# Editing a nanobody against a bacterial hemagglutinin

The starting design was a 124-residue nanobody whose three CDR loops all rested against a hemagglutinin from Enterobacterales, possibly a single domain of that protein. Both chains are numbered sequentially, without an antibody numbering scheme.

Target sequence: MDPLGLSFIDIIGDAAQTTGKKYQGAEIYKITSKVKIGDATFKNGDYFYLDNLHKDHYETFSALDKSKGVFNLDGSYNERKSGKAAKRKGPGC

Starting nanobody: QVQLQESGGGLVQAGGSLRLSCAASEHISDIFMMGWFRQAPGKEREFVAAILWRIGRTYYADSVKGRFTISRDNAKRTQYLQMSSLKPEDTAVYYCAAALRYRPGSLDELFQYWGQGTQVTVSS

In CDR1, D30 formed a salt bridge with target K34, and F32 lay against target L6 and I11. CDR2 followed the target's helix, with R57 paired to its D10. In CDR3, Y102 nestled near target L6 and I11, while R103 paired with target D39.

All structures and binding effects here were computed, and none is an experimental result. Each step edited the parent sequence, meaning the best design up to that point.

## Step 1: I55R

I55R in CDR2 left the ranking about the same and was not kept. Isoleucine had rested against target G13, whereas arginine only grazed target I9 and D10 in a shifted pose. Binder L52 gained contact with target D10, but R54 lost target A15, and R101 moved away from the like-charged target K36.

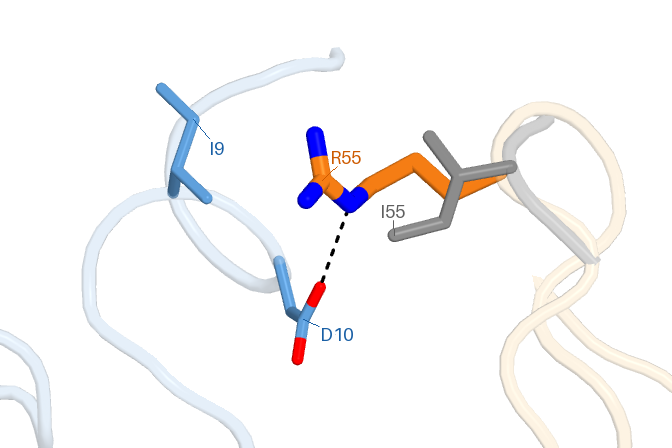
I55R near target I9 and D10, with the old binder laid onto the new pose, the old side chain gray, the new one orange and target residues blue. These views use one predicted model apiece and draw its polar contacts as dashes; the discussion ignores those that don't recur across predictions.

## Step 2: R57Y

R57Y, also in CDR2, ranked lower and was dropped. Tyrosine cannot reproduce arginine's salt bridge with target D10, a plausible cause, though the variant had no reliable pose to confirm it.

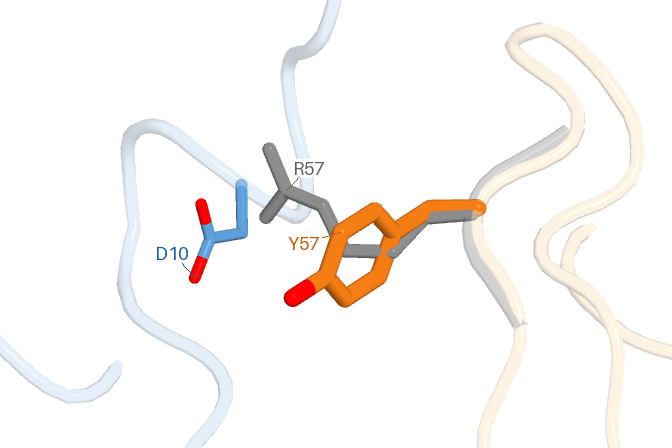
R57Y beside target D10, with the variant laid onto the parent's pose.

## Step 3: I55W

I55W was predicted to impair binding, so the parent stayed. A rigid indole may be hard to fit where isoleucine met the target helix at G13, but the variant's placement was too uncertain to tell.

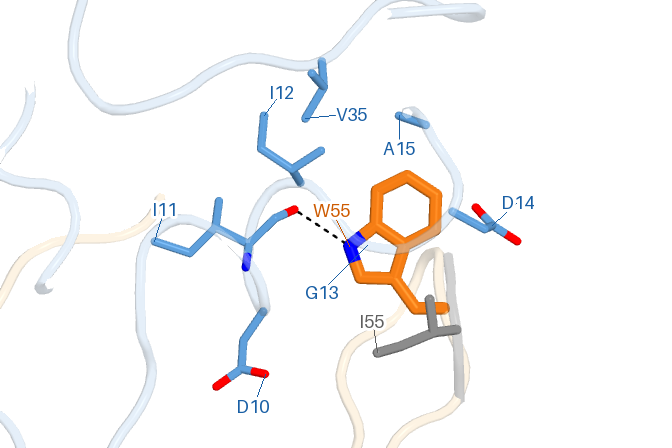
I55W with target residues D10 through A15 and V35.

## Step 4: Y102G

The CDR3 edit Y102G ranked lower and was discarded. Tyrosine had touched target D2, L6, I11 and G75, hydrogen-bonded to the backbone of D74, and paired backbone to backbone with K36 and G38. No dependable pose emerged for glycine, which removes the ring and probably loosens the loop.

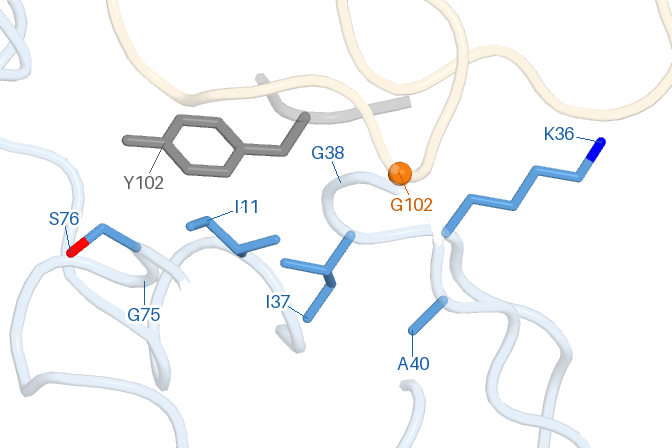
Y102G laid onto the parent's pose, near target I11, K36, G38 and G75.

## Step 5: F32I

F32I in CDR1 was predicted to improve binding greatly and entered the parent sequence. Phenylalanine had touched target L6 and I11, while isoleucine kept only I11. Elsewhere, binder L52 reached target D10, R103 hydrogen-bonded to the backbone of target G38, and P104 met target G75, although L110 lost target L4. The smaller hydrophobic side chain may have let the other loops settle more closely.

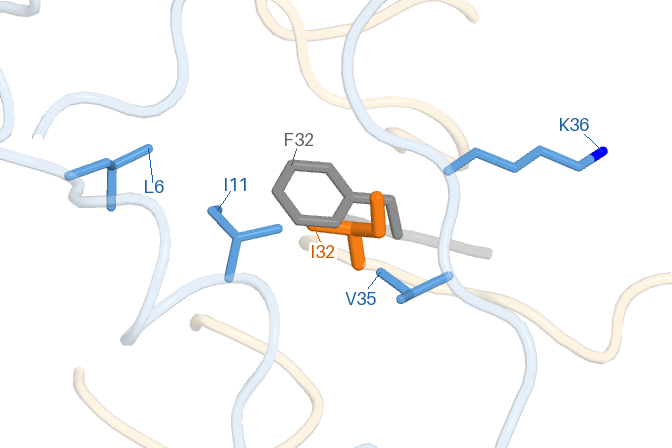
F32I among target L6, I11, V35 and K36.

## Step 6: G105W

G105W in CDR3 ranked far lower and was rejected. Glycine had only brushed the target's first three residues, and tryptophan leaned on target S76. Binder I32 and R101 gained contacts, but Y102 lost its hydrogen bond to target D74, and both Y102 and P104 left target G75. The bulky ring seems to have pushed CDR3 off this target loop.

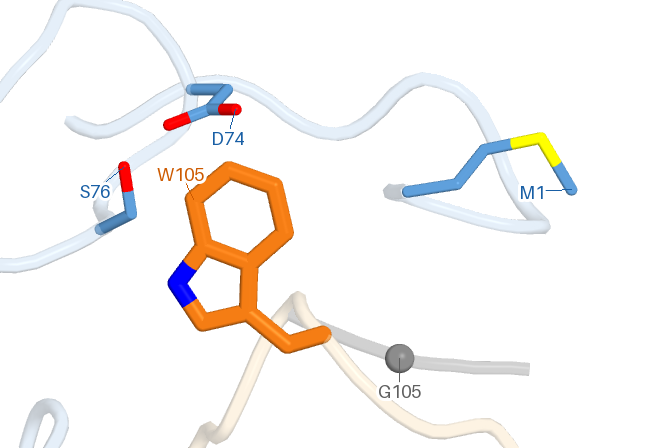
G105W near target M1, D74 and S76.

## Step 7: G105E

G105E was predicted to be harmless but no help, so glycine stayed. Glutamate also reached target S76 and hydrogen-bonded to the backbone of Y77, while binder L107 lost target L4. Y102 kept its contacts, suggesting that a flexible side chain fits here more easily than tryptophan.

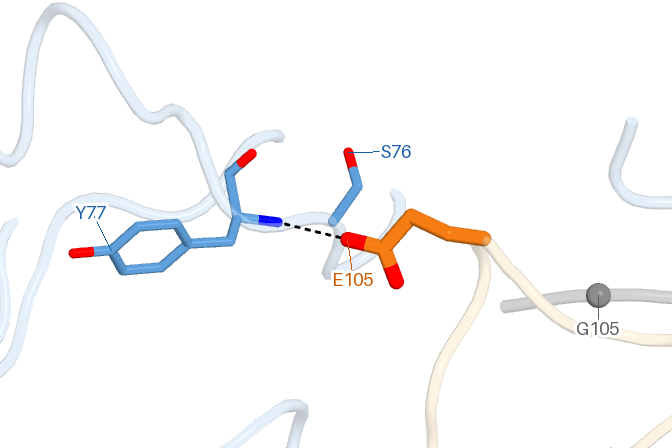
G105E beside target S76 and Y77, with the old binder laid onto the new pose.

## Step 8: I55R

I55R, now made alongside I32, was expected to enhance affinity and was carried forward. Where isoleucine had simply touched target G13, arginine hydrogen-bonded to the backbones of G13 and A16, lay against D14 and bonded to it through its own backbone. Binder R54 traded a salt bridge with target D14 for a backbone hydrogen bond and reached target S33. Y102 gained a bond to the backbone of target L6 but lost G75, and L52 left target D10.

Arginine suits exposed backbone carbonyls, like those at a helix end. Since this edit was neutral in step 1, its benefit apparently depended on F32I.

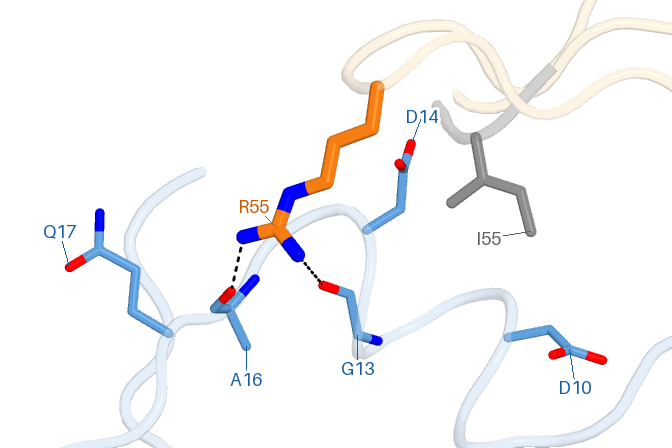
I55R with target D10, G13, D14, A16 and Q17.

## Step 9: P104L

P104L in CDR3 was predicted to destabilize the complex, and proline was retained. Its compact ring had sat against target D74, G75 and S76, whereas leucine touched only D74. The longer side chain probably fitted this loop poorly.

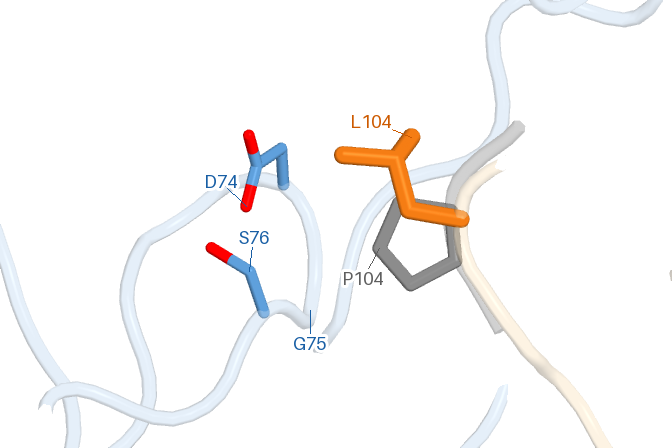
P104L against target D74, G75 and S76.

## Step 10: S106G

S106G made no real difference to the ranking and was left out. Neither serine nor glycine at this CDR3 position held a lasting contact with the target, so there was little to gain or lose.

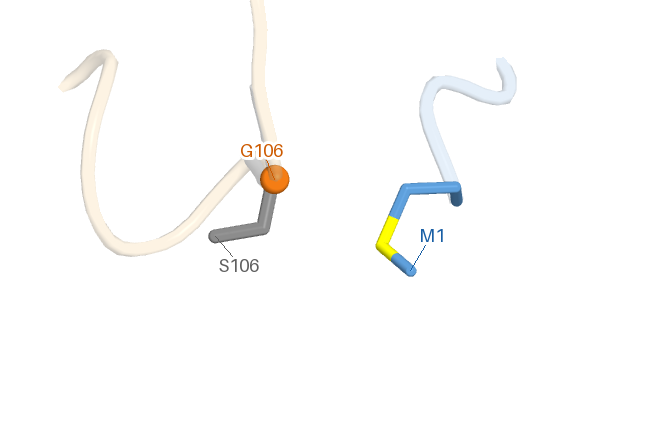
S106G with target M1.

## Step 11: P104A

P104A ranked level with the parent sequence, which stayed in place. Alanine kept proline's contacts with target D74 and S76, and binder Y102 picked up the one with target G75. Proline's rigidity therefore appeared dispensable.

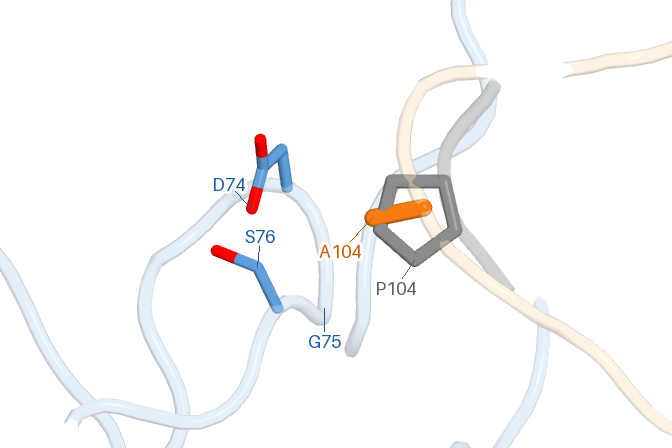
P104A beside target D74, G75 and S76.

## Step 12: P104V

With P104V, predicted binding was essentially unchanged, and the edit was not adopted. Valine touched target D74, G75 and S76, just as proline had. Taken with alanine and leucine, this suggested a preference for compact side chains.

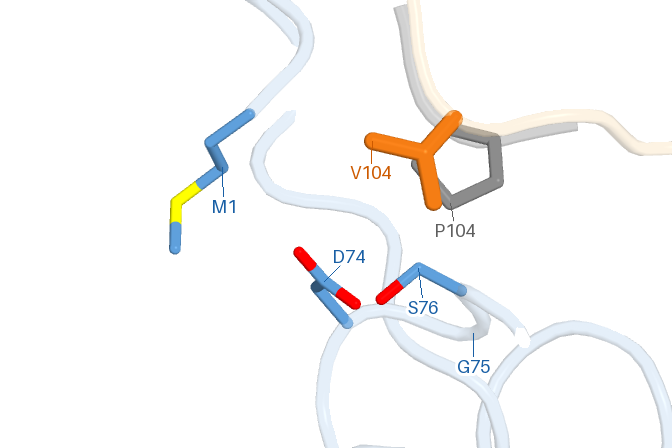
P104V near target M1, D74, G75 and S76.

## Step 13: Y102S

Y102S was predicted to be very harmful and was discarded. In this parent, tyrosine lay among target L6, I11 and I37 and hydrogen-bonded to the backbones of L6, K36, G38 and D74. The serine variant could not be placed with confidence. Serine keeps a hydroxyl but, like glycine, lacks the ring's reach and hydrophobic surface, which likely explains both losses.

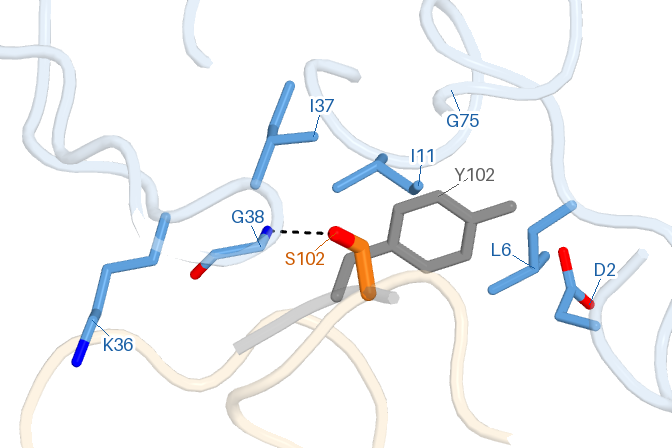
Y102S with target residues including L6, I11, K36, I37 and G38.

## Step 14: L107D

The CDR3 edit L107D neither raised nor lowered the rank appreciably, so leucine stayed. It had touched target P3 and L4, while aspartate kept only P3, and binder R55 lost its bond to target G13. Tolerance of a charge suggests this position is partly exposed.

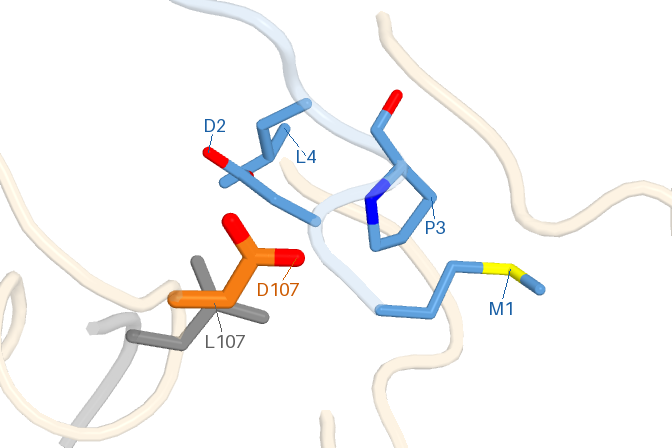
L107D beside target M1, D2, P3 and L4.

## Step 15: W53H

W53H in CDR2 was expected to reduce affinity and was dropped. Tryptophan had only skimmed target D14, and histidine made no lasting contact. Next door, binder R54 lost its backbone bond to target D14 and its contact with S33, while R55 touched target G13 but no longer hydrogen-bonded to it. Tryptophan may therefore support the loop's shape.

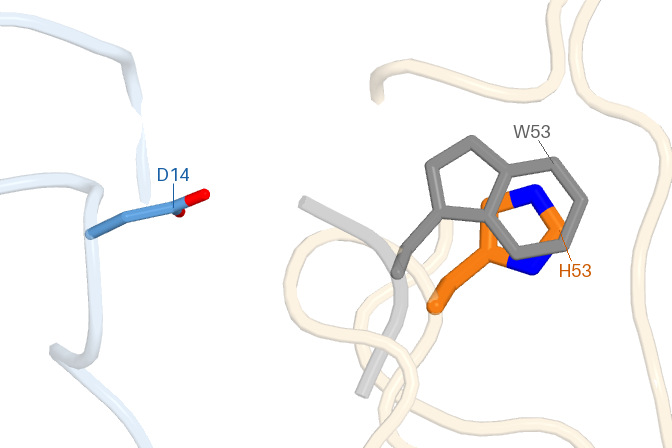
W53H near target D14.

## Step 16: L107V

L107V ranked higher and joined the parent sequence. Valine kept leucine's contact with target P3 and gave up L4. Binder F47, in the framework, now met target P3 and A50 met target L4, while R54 lost some contact with target D14. Shortening alone cannot explain the gain, since aspartate was neutral. A short, hydrophobic side chain may have let the target's N-terminus settle against the nanobody.

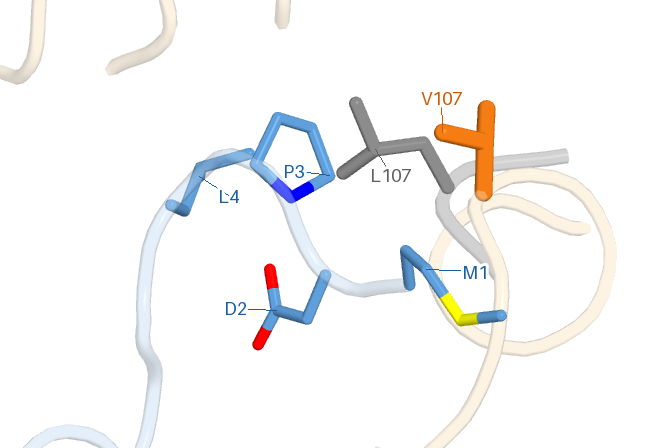
L107V beside target M1, D2, P3 and L4.

## What this target wants from a binder

The best design carried F32I, I55R and L107V. It ranked far higher than the start and had a confidently predicted interface.

Final nanobody: QVQLQESGGGLVQAGGSLRLSCAASEHISDIIMMGWFRQAPGKEREFVAAILWRRGRTYYADSVKGRFTISRDNAKRTQYLQMSSLKPEDTAVYYCAAALRYRPGSVDELFQYWGQGTQVTVSS

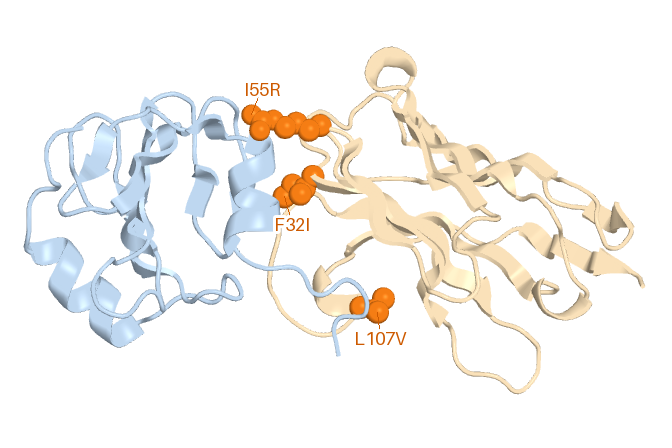
The final complex, with the target pale blue, the binder pale orange and side chains that differ from the start as orange spheres.

The predictions favored tyrosine at binder position 102, filling the patch around target L6, I11 and I37 while pairing with the backbone at K36 and G38. Along the target helix, they favored R57 opposite D10 and, with I32 present, R55 near D14 and A16, apparently supported by W53. Binder D30 and R103 formed salt bridges with target K34 and D39, but were never varied.

Modest hydrophobic side chains were preferred at binder position 32, where isoleucine met target I11 and V35, and at 107, where valine met target P3. Proline, alanine and valine all suited position 104, against target D74 to S76.

The predictions argued against shrinking the binder's Y102 or W53, replacing R57 with tyrosine, and adding bulk as leucine at 104 or tryptophan at 55 or 105.